Student: Which surface of the HigA family addiction module antitoxin from Xanthomonadaceae does this antibody Fv cover? Here are the sequences.
Target: MAEDPKIQTRLSGPTRHPALSGLVIQTFLNGLARALDVPATRIHSIVHGERAISADTAARLARHFGGDAASWLALQATYELKTLPNRSEIERNVQPRVAA
Starting binder, VH then VL: VH: QVQLQESGPGLVKPSETLSLTCTVSGGSVSSNFQDWGWIRQPPGKGLEWIGSIFFIGRTYYNPSLKSRVTISVDTSKNQFSLKMNSMTAADTAVYYCARHISFLLFLLSGEDDGDLEYWGQGTLVTVSS VL: QSALTQPPSVSGAPGQRVAISCTGSSADIEDALVVHWYQQLPRTAPKLLIYGSDIRPSGVPDRFSGSQSGTSASLVITGLQPEDEADYFCQSEDVVRLILVFGTGTKVTVL

Tutor: Mostly a greasy patch on the target's helices, built around F28, L32, F65, W72 and L75. VH supplies F33 from CDR-H1, F54, F55 and R58 from CDR-H2, and the run F103 to L108 from CDR-H3. VL adds V34, V95 and L98, plus D31, which forms a salt bridge with the target's R34. Residues are numbered straight along each chain. Structures and binding effects alike are computed, not measured, and may be mistaken.

Student: Take VH Y60I/L107M first. Y60 is in CDR-H2 and L107 in CDR-H3. How does that design do?

Tutor: It is predicted to weaken binding a lot. Y60 has no steady contact with the target, while L107 sits against the target's F28 and V47. With both swaps the model finds no placement it trusts, so the new contacts can't be read. L107 is the likelier culprit because it is the one at the interface, but the pair doesn't prove it.

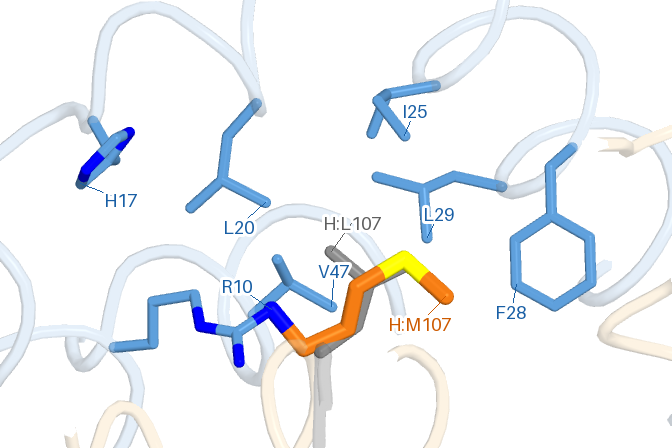
Close-up of VH L107M near the target's F28 and V47, with the old side chain gray, the new one orange and the target's residues blue. These views use one predicted model apiece and draw its polar contacts as dashes; only those that persist from model to model count as bonds in the text.

Student: And VH R58S/L107P, again on the starting design?

Tutor: Binding is again predicted to drop sharply. The side chain of R58 hydrogen-bonds to the backbone of the target's H64 and lies along F65, and L107 covers F28 and V47. The model gives no reliable pose for the new design. Serine is probably too short to replace arginine's reach, and proline may disturb the loop; the two effects can't be separated.

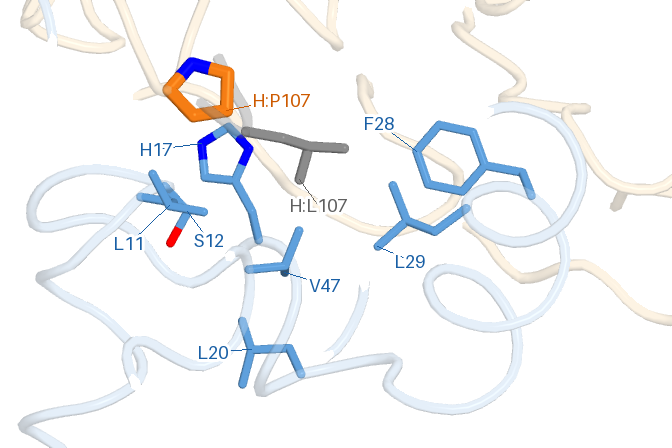
Close-up of VH L107P near the target's F28, L29 and V47.

Student: What about VH F103W in CDR-H3 with VL V95A in CDR-L3?

Tutor: This design is computed to be unfavorable. F103 rests on the target's I25 and F28; W103 keeps F28 but trades I25 for L20. V95 touches F28, L32 and F65, and its backbone hydrogen-bonds to H64; A95 keeps only F28. R58 also loses its bond to H64. Alanine is probably too small to fill the space valine did, though W103 may share the blame.

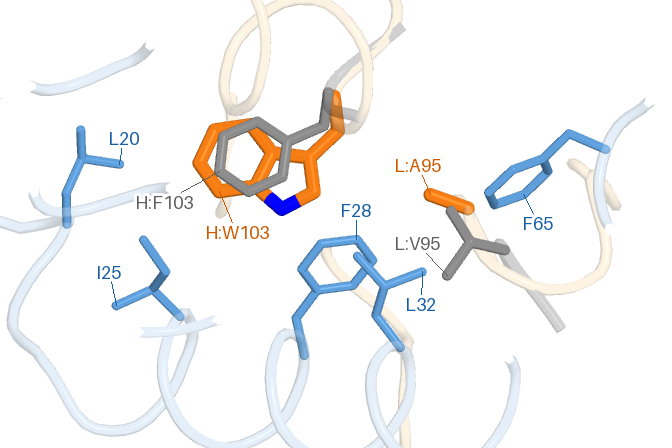
Close-up of VL V95A and VH F103W with the target's I25, F28, L32 and F65.

Student: Now two acidic residues in VL: D31N in CDR-L1 and E93L in CDR-L3?

Tutor: That pair is predicted to weaken binding. D31's salt bridge with the target's R34 disappears, leaving N31 with only light contact to T27 and R34. E93 merely grazes F28, and L93 has no steady contact. A neutral asparagine can't pair with arginine's charge, which plausibly accounts for some of the loss.

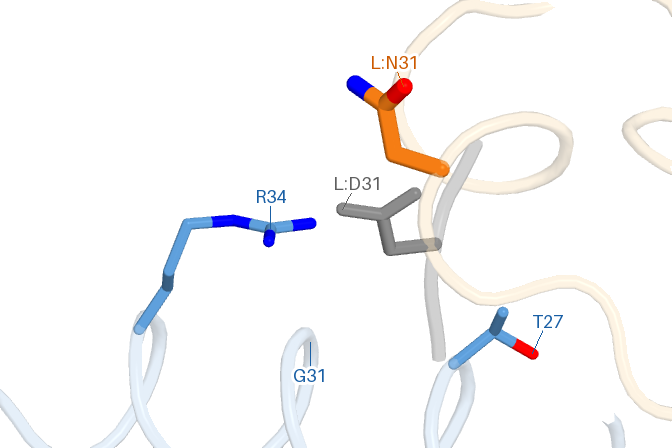
Close-up of VL D31N with the target's T27, G31 and R34.

Student: Next, VH L104F/L108Q, both in CDR-H3?

Tutor: Computed to be very unfavorable. L104 nestles against the target's L32 and F65; L108 covers L61, and its backbone hydrogen-bonds to R16. No trustworthy pose comes back for the new design. One reading is that phenylalanine is too bulky at 104 and glutamine too polar beside L61, but either swap could be responsible.

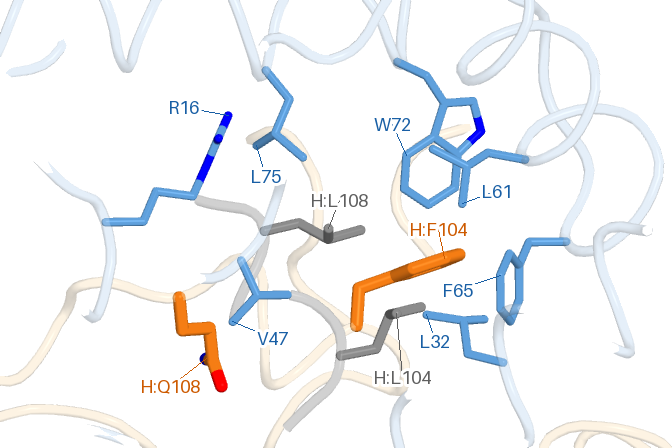
Close-up of VH L108Q and L104F, laid onto the earlier pose, with the target's L32, L61 and F65.

Student: And VH L105P/G110R, further along the same loop?

Tutor: Here too, a large loss of binding is predicted. L105 sits on the target's W72, and P105 has no steady contact. R110 gains P14, where G110 only brushed R16, H17 and Y79. Proline probably can't cover W72 as leucine did, and the new contact at P14 doesn't make up for it.

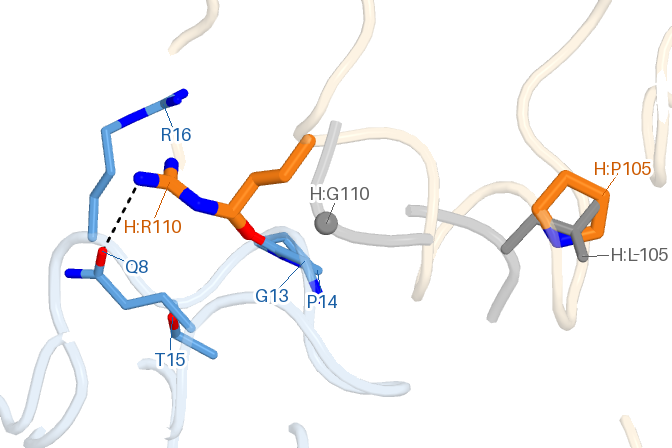
Close-up of VH G110R and L105P, the old binder laid onto the new pose, with the target's P14 and R16.

Student: VH D35Y in CDR-H1 with Y60N in CDR-H2?

Tutor: This one is predicted to strengthen binding, so both swaps are carried forward. D35 made no steady contact, and Y35 only skims the target's F65; residue 60 has none before or after. The binder shifts, however: F33 now reaches W72, F54 reaches G66, and the R58 side chain bonds to the backbone of R63. The D31 salt bridge is lost. An aromatic ring may suit this greasy neighborhood better than aspartate's charge, though Y60N isn't ruled out as a contributor.

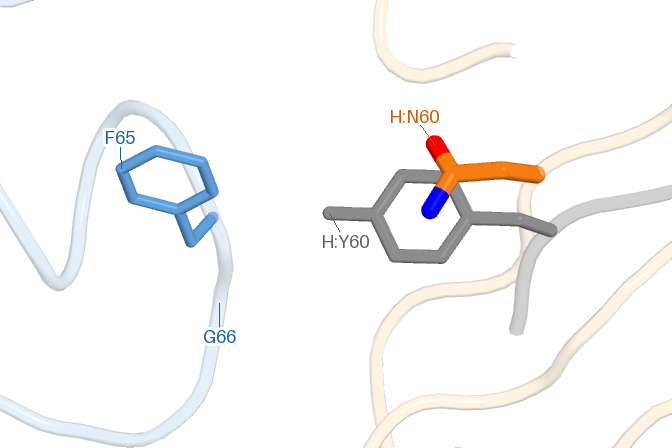
Close-up of VH Y60N with the target's F65 and G66.

Student: On that new best design so far, what does VH Q34T/F103L do?

Tutor: It is computed to be unfavorable. Residue 34, in CDR-H1, has no steady contact either way, and L103 still covers the target's I25 and F28. Around them the pose moves: F33 lets go of S71 and W72, while F55 and N32 pick up L75. Leucine lacks phenylalanine's flat ring, which may matter against F28, but Q34T could also play a part.

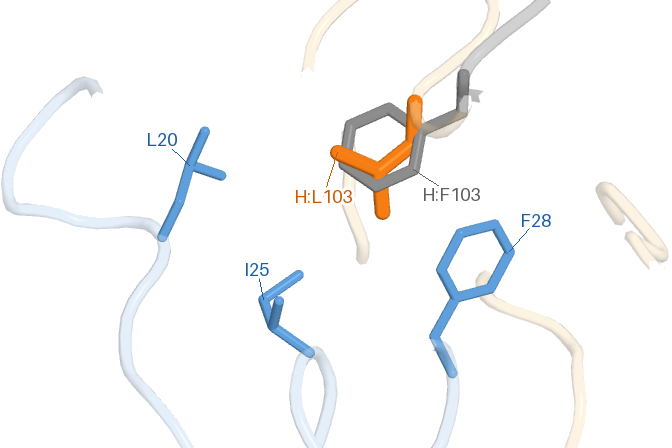
Close-up of VH F103L with the target's L20, I25 and F28.

Student: VH F33S/F54I, one swap in CDR-H1 and one in CDR-H2?

Tutor: Weaker binding is predicted. F33 covers the target's S71, W72 and L75, whereas S33 only grazes L75. F54 spans F65, G66 and W72, and I54 holds just W72. R58's bond to the R63 backbone goes too. A small, polar serine likely leaves the greasy patch poorly covered, with the loss of the ring at 54 perhaps adding to it.

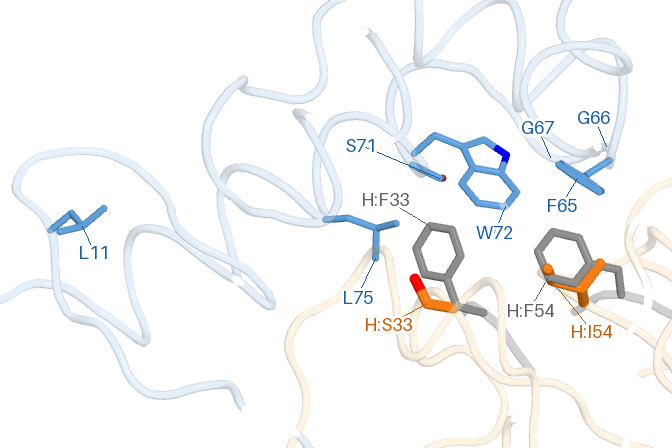
Close-up of VH F54I and F33S with the target's F65, S71, W72 and L75.

Student: VH F103L again, now paired with VL V95I?

Tutor: The prediction is for weaker binding. Yet L103 still touches the target's I25 and F28, and I95 keeps all of V95's contacts, including the backbone bond to H64. D31 even regains its salt bridge with R34, while F33 loses S71, L107 loses F28 and VL V96 loses G31. These contacts don't clearly explain the result.

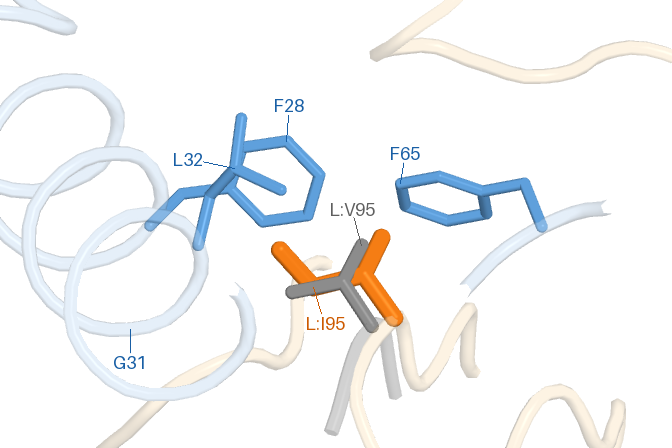
Close-up of VL V95I with the target's F28, G31, L32 and F65.

Student: VH L107A with VL L98D, which is in CDR-L3?

Tutor: Computed to be very unfavorable. L107 loses its hold on the target's F28, and A107 has only faint contacts around H17, L20 and V47. L98 covers H64 and F65; D98 just skims F65. R58's bond to R63 is lost as well. Alanine is small and aspartate is charged, so both probably fit a greasy surface badly.

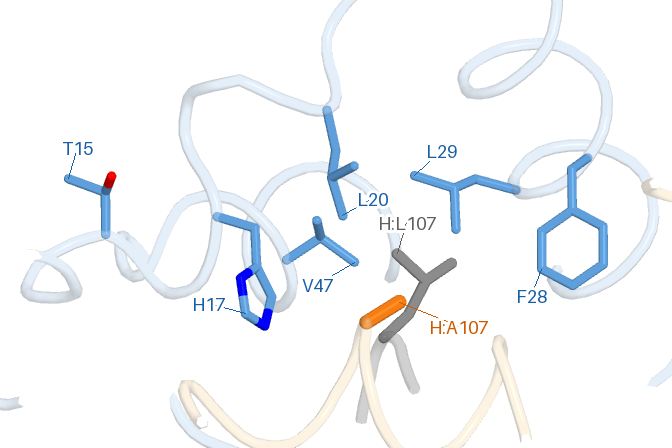
Close-up of VH L107A with the target's H17, L20, F28 and V47.

Student: VH L105M in CDR-H3 with VL E30G in CDR-L1?

Tutor: Binding is predicted to improve, and both swaps join the best design so far. M105 covers the target's W72 just as L105 did, and residue 30 has no steady contact before or after. The visible gain is next door, where D31 recovers its salt bridge with R34. That may help, but the contacts don't show which swap deserves the credit.

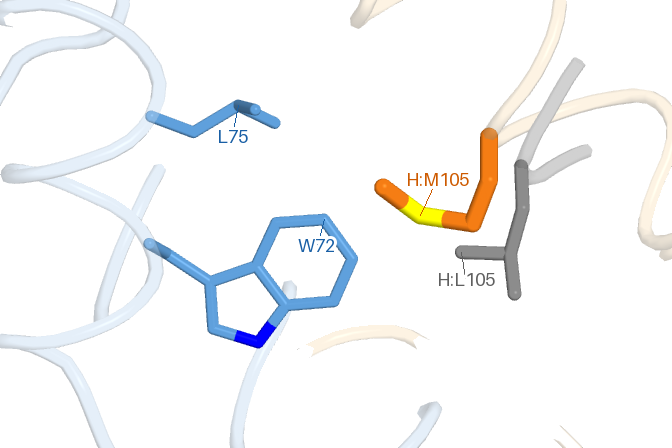
Close-up of VH L105M with the target's W72 and L75.

Student: Starting from there, VH M105F/G110V?

Tutor: Little change is predicted, so M105 and G110 stay. F105 moves from the target's W72 to L75, while V110 gains Y79, K82 and T83, where glycine had nothing steady. The new contacts may simply offset the lost one.

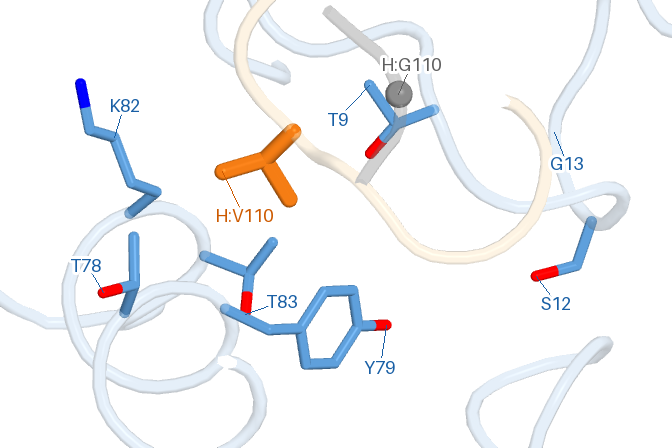
Close-up of VH G110V with the target's Y79, K82 and T83.

Student: Over in CDR-L2, VL G52D/D54N?

Tutor: This design is predicted to weaken binding severely. Neither residue had a steady contact; now D52 sits on the target's H17, and N54 lightly touches H17 and A19. Meanwhile F103 loses I25, L104 loses L32 and M105 loses W72. The new polar contacts probably come at the expense of better greasy ones.

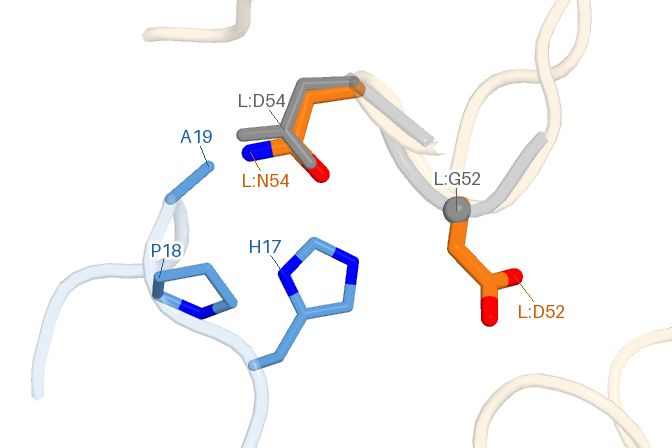
Close-up of VL D54N and G52D, the old binder laid onto the new pose, with the target's H17 and A19.

Student: VH F33I/F55S, in CDR-H1 and CDR-H2?

Tutor: Predicted binding is about level with the best design so far, which stays as it is. I33 keeps the target's S71 and W72 but gives up L75. S55 drops G67, and F54 picks it up while losing F65. Isoleucine is still greasy, which may be why position 33 copes.

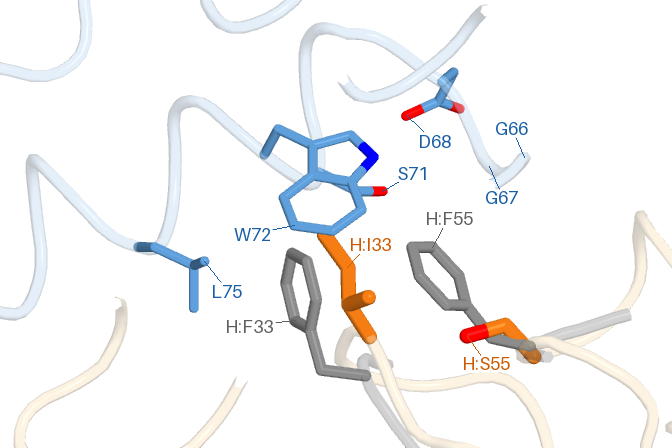
Close-up of VH F33I and F55S with the target's G67, S71, W72 and L75.

Student: And VH F33M/L104M?

Tutor: No real difference is predicted, and neither swap is kept. M33 holds the target's S71 and W72 without L75. M104 gives up L32 but keeps F65 and adds F28 and W72. Methionine is greasy and flexible, so it can plausibly stand in at both places.

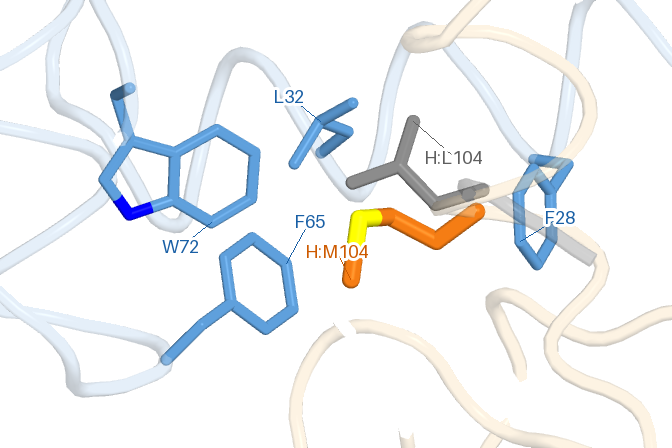
Close-up of VH L104M with the target's F28, L32, F65 and W72.

Student: So which design comes out best overall?

Tutor: The one carrying VH D35Y/Y60N/L105M and VL E30G, predicted to bind far better than the start.
Final binder, VH then VL: VH: QVQLQESGPGLVKPSETLSLTCTVSGGSVSSNFQYWGWIRQPPGKGLEWIGSIFFIGRTNYNPSLKSRVTISVDTSKNQFSLKMNSMTAADTAVYYCARHISFLMFLLSGEDDGDLEYWGQGTLVTVSS VL: QSALTQPPSVSGAPGQRVAISCTGSSADIGDALVVHWYQQLPRTAPKLLIYGSDIRPSGVPDRFSGSQSGTSASLVITGLQPEDEADYFCQSEDVVRLILVFGTGTKVTVL

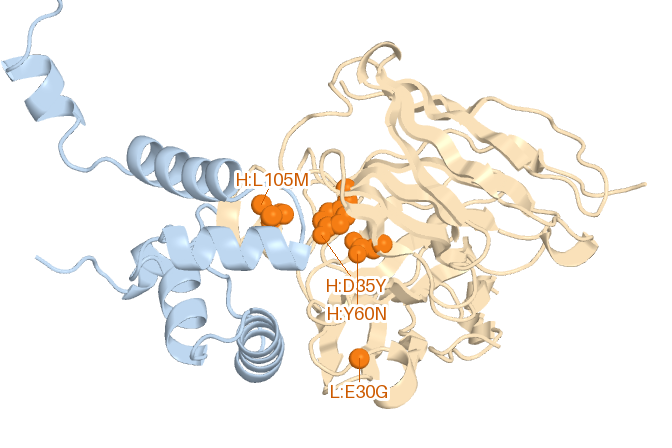
The whole final complex, with the target pale blue, the binder pale orange and the side chains that differ from the start as orange spheres.

Student: What does this target want from a binder, then?

Tutor: The predictions favor greasy side chains across the patch from F28 to L75. In VH, position 107 looks strictest: methionine, proline and alanine all came with large losses, though always beside another swap. Phenylalanine is favored at 103, where tryptophan and leucine both did worse in pairs. Position 33 accepts phenylalanine, isoleucine or methionine, but serine looks poor. Leucine or methionine suits 104, and methionine works at 105, where proline is best avoided. F54 is worth keeping, while F55 seems more replaceable.

In VL, valine is the safest choice at 95, and L98 should probably stay greasy. Polar anchors matter at the rim: R58 in VH for the backbone at R63 and H64, and D31 in VL for R34. D31's case is less firm, since one improved design lost that salt bridge. Finally, be wary of polar swaps in CDR-L2 that could draw the binder off the greasy patch. Most swaps came in pairs, so these are leanings, not rules.